Student: The target is a UspA domain-containing protein.

Target sequence: MGVAMFNKILVALDRSDMGKQVFEQALSLARLTSAKLMLLHVLSPDEDGIHDVMVISQMDYYPGWGDDSMKRYLQKLEVRKDEGLEMLQKFCAQANSENINTEFSQNVGSPGKVICNFAKEWNADLIVIGRRGLSGITEFLIGSVSNYVLHHAPCSVYIIHFEGIGNRE

Starting minibinder: PRYEYEVRAVAKDKKTGKVLQNDLAIFDTEEQGLVIILFFVLEAAKDPDVEAFPTMEEHEVPN

A model of the two together, with the target as the first chain:
């Protein structure tokens, strides 16, 4: 049944195997609803120790030491950026090959804020985000990104929560 | 008053009872909730060893 309840679905993805699972379920939902997809990857400065870089950069008395830490941070950031773009291009091509109108974007910032702001500017009517529980008890902890999105989203929110250990098998 | 519709949907392995997926969605309309329930059930049906348990609750929210 082609249901037009969701027309513009924003899908927040990370670079993990969970990101692939979230994408595949969002693609299936887009088929069911004939929706457009926007695939969003947020490159977060906090993910790879931006705090340590800021502490070192404030130590102007030891210039060579800070340069090594900044170089390692920038190298990690470049890898994350490149891997994220490769993922987005691959998923976008897959979706378009199935005639699901799909675009992608990679943005830098705090994930919850970027997701909500992007949804507003793009006029999304559904935000899809994924979350992986590593423990059965913690499955009821939404996490800071999901909690922020639930409270600040300009539209409906769907949180896909996978139970168990990461999909390394 | 404004209402929101909370969908909780659990997918379990039929043989072990282990929870495989535990989704949460918040919608402005009951119809949106029903679409996600249908979607979840259809996705679970792709694997005969998986069973779906969706629920929807209506909540009154402050303006």
């Amino acid at each position: 049944m082609g249901v037009a309840m969701f027309n513009k679905i924003l899908v927040a993805l990370d670079r993990s195997d969970m990101g692939k699972q979230v994408f595949e379920q969002a693609l299936s939902l887009a088929r069911l609803t004939s929706a457009k997809l926007m695939l969003l990857h947020v490159l977060s400065p906090d993910e790879d120790g931006i705090h340590d870089v800021m502490v070192i950069s404030q130590m102007d008395y030891y210039p060579g030491w800070g340069d090594d830490s900044m170089k390692r941070y920038l190298q990690k950031l470049e890898v994350r950026k490149d891997e994220g773009l490769e993922m987005l291009q691959k998923f976008c091509a897959q979706a378009n090959s199935e005639n699901i109108n799909t675009e992608f974007s990679q943005n830098v910032g705090s994930p919850g804020k970027v997701i909500c702001n992007f949804a507003k500017e793009w006029n999304a009517d559904l935000i899809v985000i994924g979350r992986r529980g590593l423990s059965g008890i913690t499955e009821f902890l939404i996490g800071s990104v999901s909690n922020y999105v639930l409270h600040h989203a300009p539209c409906s929110v769907y949180i896909i929560h996978f139970e168990g250990i990461g999909n390394r098998e | 008053p404004r209402y929101e519709y909370e969908v909780r949907a659990v997918a379990k392995d039929k043989k072990t009872g282990k929870v495989l997926q535990n989704d949460l969605a918040i919608f402005d309309t009951e119809e949106q909730g029903l679409v996600i329930i249908l979607f979840f059930v259809l996705e679970a049906a792709k694997d005969p060893d998986v069973e779906a348990f969706p629920t929807m609750e209506e909540h009154e929210v402050p303006n």

Every structure and every verdict on binding here is computed rather than measured.

With leucine in place of the binder's Ala25, is binding tightened or loosened?

Tutor: Greatly loosened, by the look of the prediction. Ala25, on the binder's second strand, rests against target Tyr158. The mutant has no reliable bound arrangement, which suggests there is little room for a larger side chain.

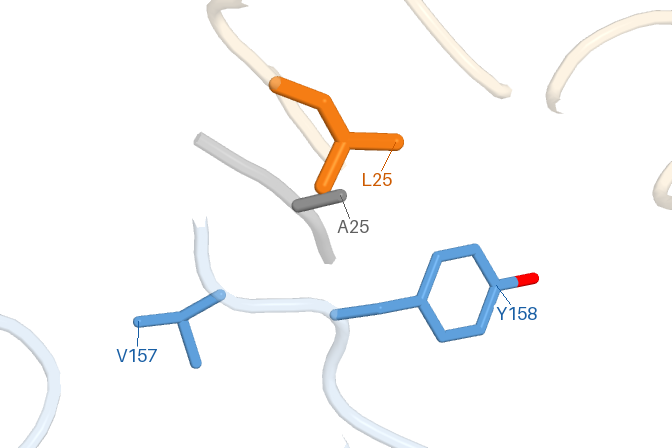
Leucine (orange) in place of Ala25 (gray), with target Val157 and Tyr158 (blue). Only one of the repeated predictions is pictured each time, with dashes for its possible hydrogen bonds; some don't hold up in repeat predictions, and the text doesn't count them.

Student: True or false: a mutant with phenylalanine in place of both Asp23 and Leu24, and isoleucine in place of Phe39, would outperform the parent sequence.

Tutor: False, it is predicted to underperform badly. In the parent sequence, Asp23 hydrogen-bonds to target Tyr158 and the His161 backbone, Leu24 pairs backbones with target Ile159, and Phe39 lies against a target helix. The mutant cannot be placed convincingly, and no single mutation can be blamed.

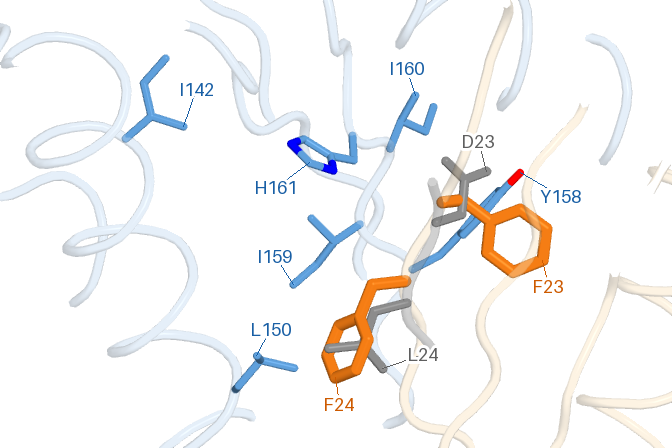
Phenylalanine in place of Asp23 and Leu24, near target Tyr158, Ile159 and His161.

Student: If valine in place of Ile26 were the only difference, would binding remain the same?

Tutor: Yes, about the same in the prediction. Both residues bond to target Val157 through the backbone, and both are beta-branched, which suits a strand. The parent sequence keeps isoleucine.

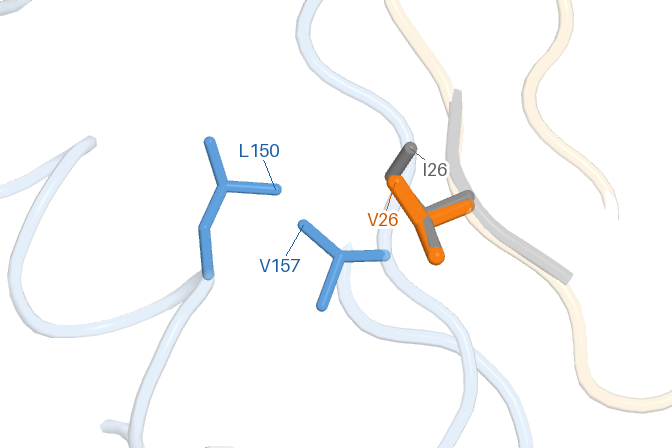
Valine in place of Ile26, with target Leu150 and Val157.

Student: Does tryptophan in place of Phe40 tighten or loosen binding?

Tutor: It loosens predicted binding sharply. Phe40, on the binder's helix, only grazes target Tyr158. Tryptophan hydrogen-bonds to that tyrosine, but binder Ile36 and Phe39 lose contact with it, so the bigger ring may cost more packing than its bond repays.

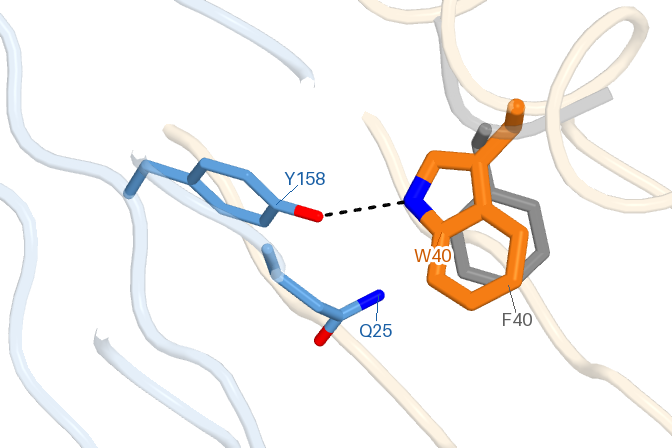
Tryptophan in place of Phe40, with target Gln25 and Tyr158.

Student: True or false: tyrosine in place of Asp23 would beat the parent sequence.

Tutor: False, it is expected to fall far behind, with no dependable docking. Aspartate nestles against target Tyr158 and Ile160 while making its hydrogen bonds, a fit that a long aromatic side chain probably cannot reproduce.

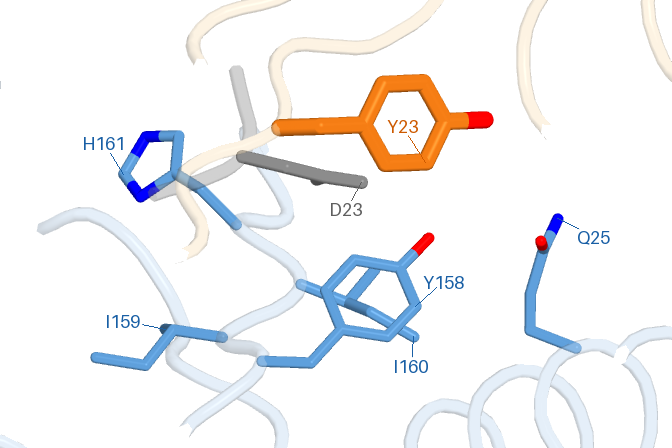
Tyrosine in place of Asp23, near target Tyr158, Ile160 and His161.

Student: With tyrosine in place of Leu20, threonine in place of Asn22 and tryptophan in place of Ala25, would binding stay the same?

Tutor: No, modelled binding drops steeply, and no trustworthy complex emerges. Leu20 and Asn22 normally pair with the target backbone at Glu163 and His161. Tryptophan may crowd target Tyr158, as suspected for leucine, though its effect is not isolated.

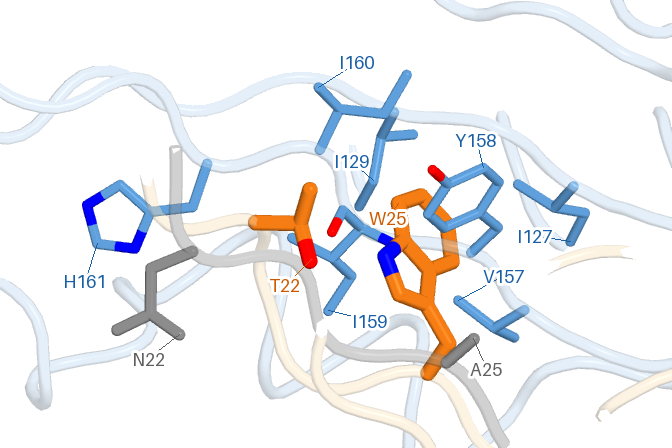
Threonine in place of Asn22 and tryptophan in place of Ala25, overlaid on the parent's pose near target Tyr158 and His161.

Student: With lysine in place of Asp28, is binding tighter or looser?

Tutor: Much tighter, the prediction says. Aspartate, at the end of the pairing strand, hardly reaches target Ser156. Lysine gains a backbone hydrogen bond there and leans on target Cys155, so it plausibly extends the strand's grip. This mutant becomes the parent sequence.

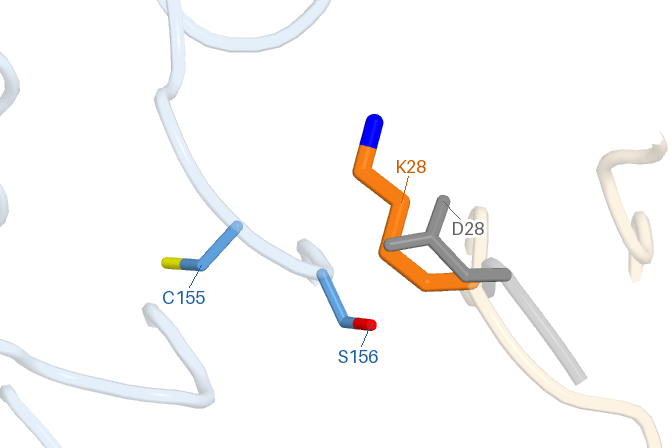
Lysine in place of Asp28, with target Cys155 and Ser156.

Student: True or false: isoleucine in place of Asp23, tyrosine in place of Ile26 and serine in place of Glu43 would improve on this parent sequence.

Tutor: False, computed binding is far weaker. Isoleucine keeps aspartate's packing but cannot make its hydrogen bonds, a likely cost. Tyrosine preserves the contacts with target Leu150 and Val157, while serine gives up a faint one with target Ser28. Binder Leu20 also unpairs from target Glu163.

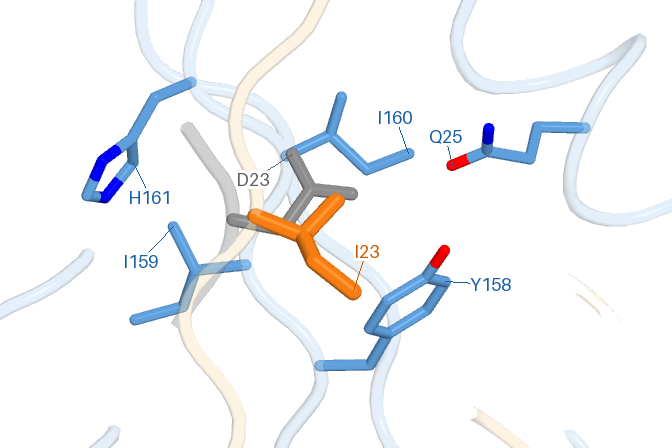
Isoleucine in place of Asp23, near target Tyr158, Ile160 and His161.

Student: Would binding be unchanged with tryptophan in place of both Asp13 and Ile26, and glutamate in place of Val50?

Tutor: No, it is predicted to fall heavily, leaving no credible placement. Of the original three, only Ile26 steadily touches the target, at Leu150 and Val157. Bulk there or a disturbed binder fold could be responsible.

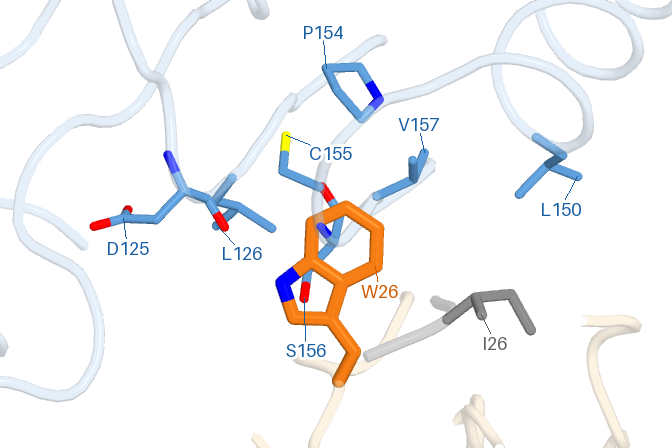
Tryptophan in place of Ile26, overlaid on the parent's pose near target Leu150 and Val157.

Student: Does tryptophan in place of the binder's Gln21 tighten or loosen its hold?

Tutor: It plainly loosens it in the model. Glutamine hydrogen-bonds to target Gln25 and touches Phe162. Tryptophan contacts both, plus target Ile160, but that packing apparently fails to replace the bond.

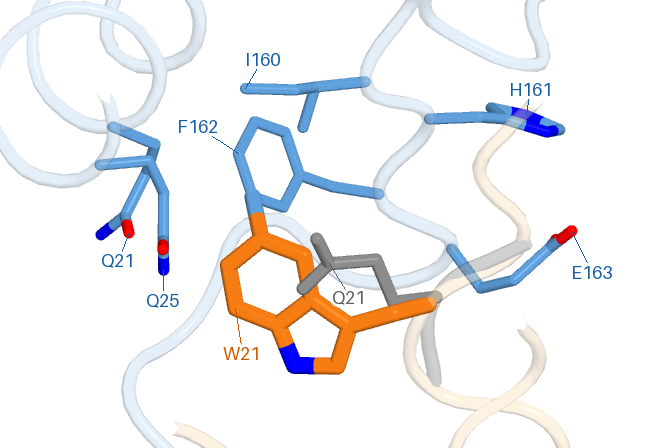
Tryptophan in place of binder Gln21, near target Gln25, Ile160 and Phe162.

Student: True or false: serine in place of both Lys28 and Glu43, with tryptophan in place of Ile36, would outperform the parent sequence.

Tutor: False, it is predicted to do far worse. Serine at 28 bonds to target Ser156 but loses Cys155, and tryptophan keeps target Phe6 and Tyr158 but loses Leu29. Binder Leu20 and Gln21 also lose hydrogen bonds, hinting that the combination shifts the interface.

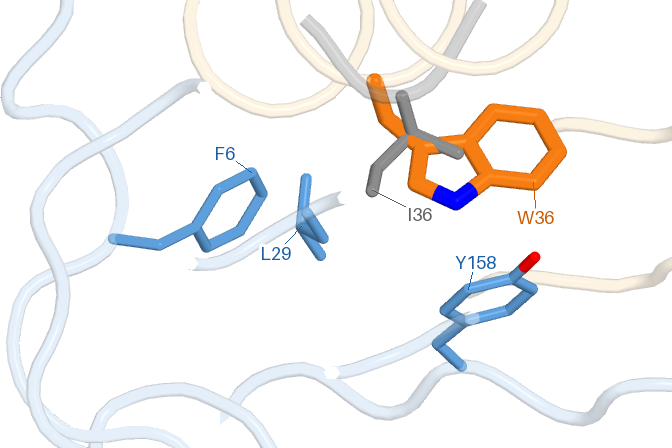
Tryptophan in place of Ile36, with target Phe6, Leu29 and Tyr158.

Student: Given phenylalanine in place of Val19, threonine in place of Phe27 and arginine in place of Phe39, would binding remain the same?

Tutor: No, predicted binding increases. Position 19 still touches target Glu163, and threonine keeps target Ser156 while releasing Phe6 and Leu126. Arginine leaves target Tyr158 but stays along the target helix, adding a hydrogen bond to Gln25. Binder Val35 and Leu38 now reach target Leu32. Closer contact between the helices may explain the gain, though no mutation earns sole credit. All three join the parent sequence.

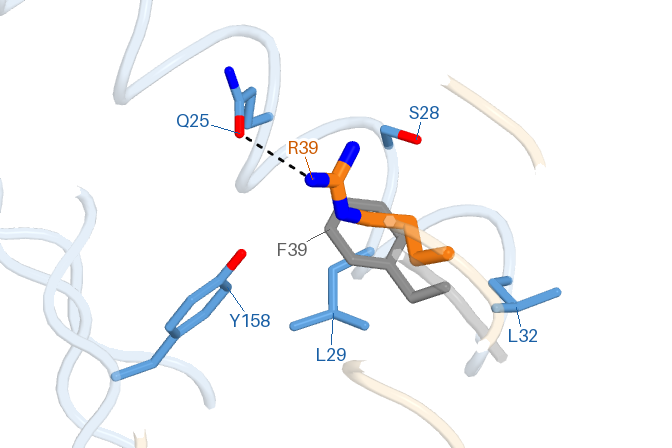
Arginine in place of Phe39, near target Gln25, Ser28, Leu29 and Leu32.

Student: With asparagine in place of Asp23, is binding tightened or loosened?

Tutor: Seemingly neither, as modelled. Asparagine keeps the hydrogen bonds to target Tyr158 and His161, suggesting that size and polarity matter more than charge. Aspartate stays.

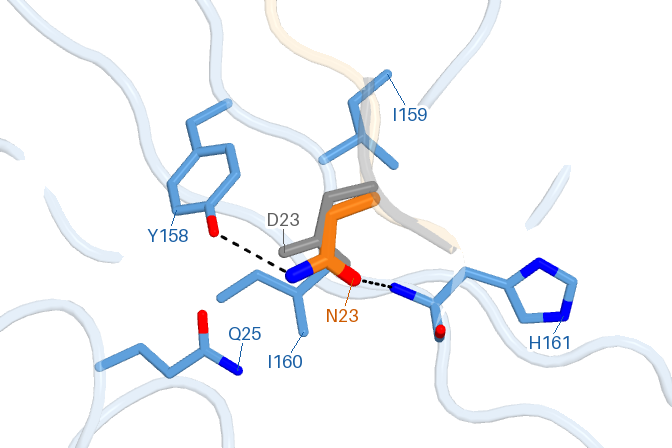
Asparagine in place of Asp23, near target Tyr158, Ile160 and His161.

Student: True or false: glutamine in place of Phe19 would bind better.

Tutor: False, the prediction is roughly a tie. Both loop residues touch target Glu163. Glutamine adds a hydrogen bond, perhaps worth little in competition with water, and is not carried forward.

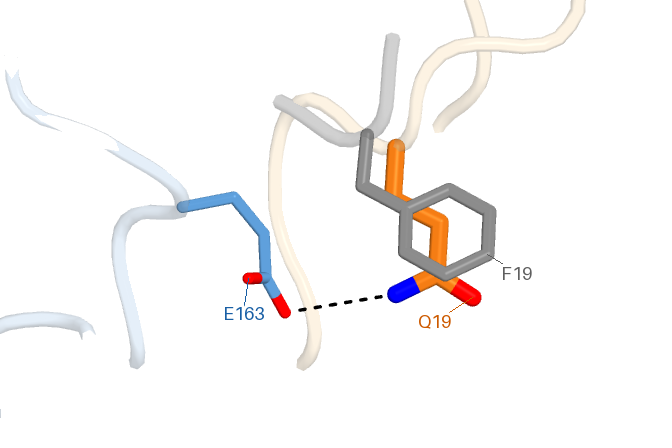
Glutamine in place of Phe19, with target Glu163.

Student: If histidine in place of Arg39 were the only change, would binding hold steady?

Tutor: Yes, it is expected to be about level. Histidine bonds to target Ser28 and the Gln25 backbone, but contact with target Leu32 thins and binder Gln21 loses its hydrogen bond. These changes seem to cancel, and arginine remains.

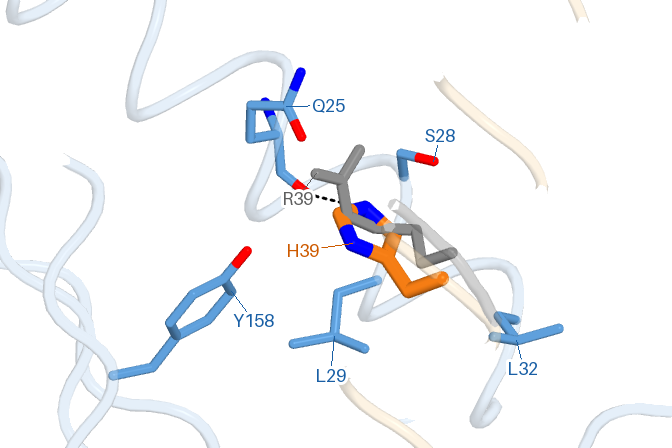
Histidine in place of Arg39, near target Gln25, Ser28 and Leu32.

Student: Is binding tighter or looser with asparagine in place of Asp13, methionine in place of Thr27 and aspartate in place of Glu31?

Tutor: Far looser by prediction, without a reliable bound structure. Thr27 ordinarily touches target Ser156, and Glu31 target Met5, while Asp13 has no lasting target partner. These contacts do not reveal the cause.

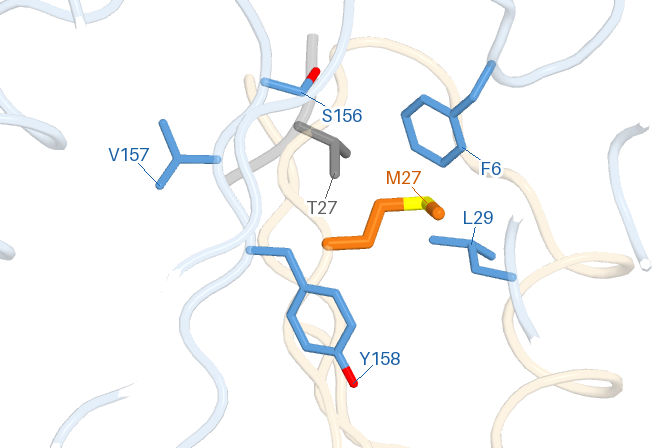
Methionine in place of Thr27, overlaid on the parent's pose near target Phe6 and Ser156.

Student: True or false: arginine in place of both binder Gln21 and Ala25, with aspartate in place of Glu31, would beat the parent sequence.

Tutor: False, computed binding is much poorer and the placement uncertain. Crowding at target Tyr158 is again plausible, but disturbing the contacts with target Gln25 or Met5 could contribute.

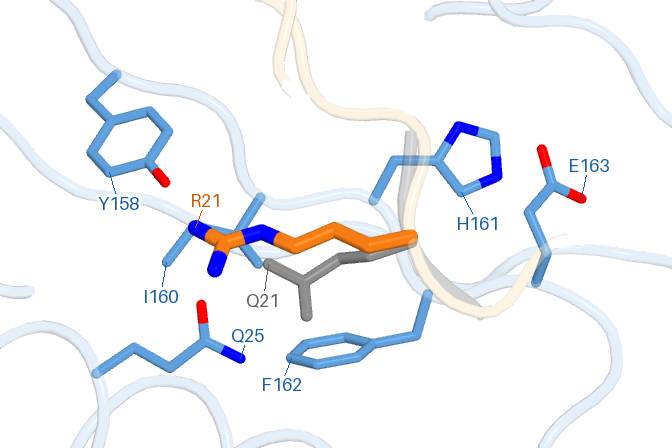
Arginine in place of binder Gln21, overlaid on the parent's pose near target Gln25, Ile160 and Phe162.

Student: Which design ranks highest overall?

Tutor: The one carrying Phe19, Thr27, Lys28 and Arg39, predicted to bind far better than the start, with a confidently modelled interface: PRYEYEVRAVAKDKKTGKFLQNDLAITKTEEQGLVIILRFVLEAAKDPDVEAFPTMEEHEVPN

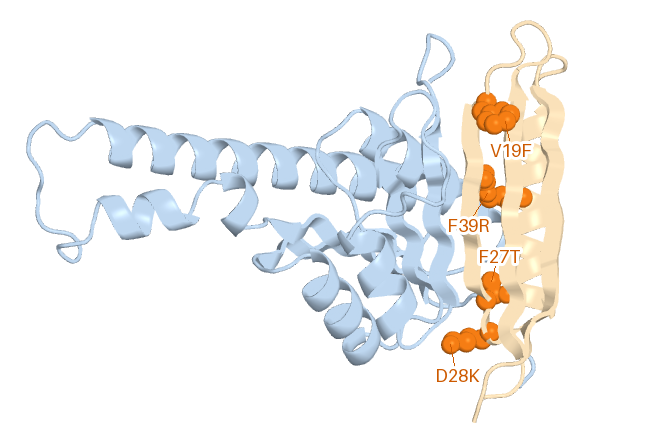
The final complex, with the target pale blue, the binder pale orange and side chains that differ from the start as orange spheres.

Student: What does this target want from a binder?

Tutor: The predictions favor a strand whose positions 20, 22, 24 and 26 pair with the target backbone from Glu163 to Val157. Along it they prefer glutamine at 21, a compact hydrogen-bonding aspartate or asparagine at 23, little alanine at 25, isoleucine or valine at 26, and lysine over aspartate at 28.

On the binder's helix, they favor aliphatic residues at 35, 36 and 38 covering target Phe6, Leu32 and Tyr158, with arginine or histidine at 39 both packing and hydrogen-bonding. They disfavor tryptophan at 21 and, above all, added bulk at 23, 25 or 40, around target Tyr158.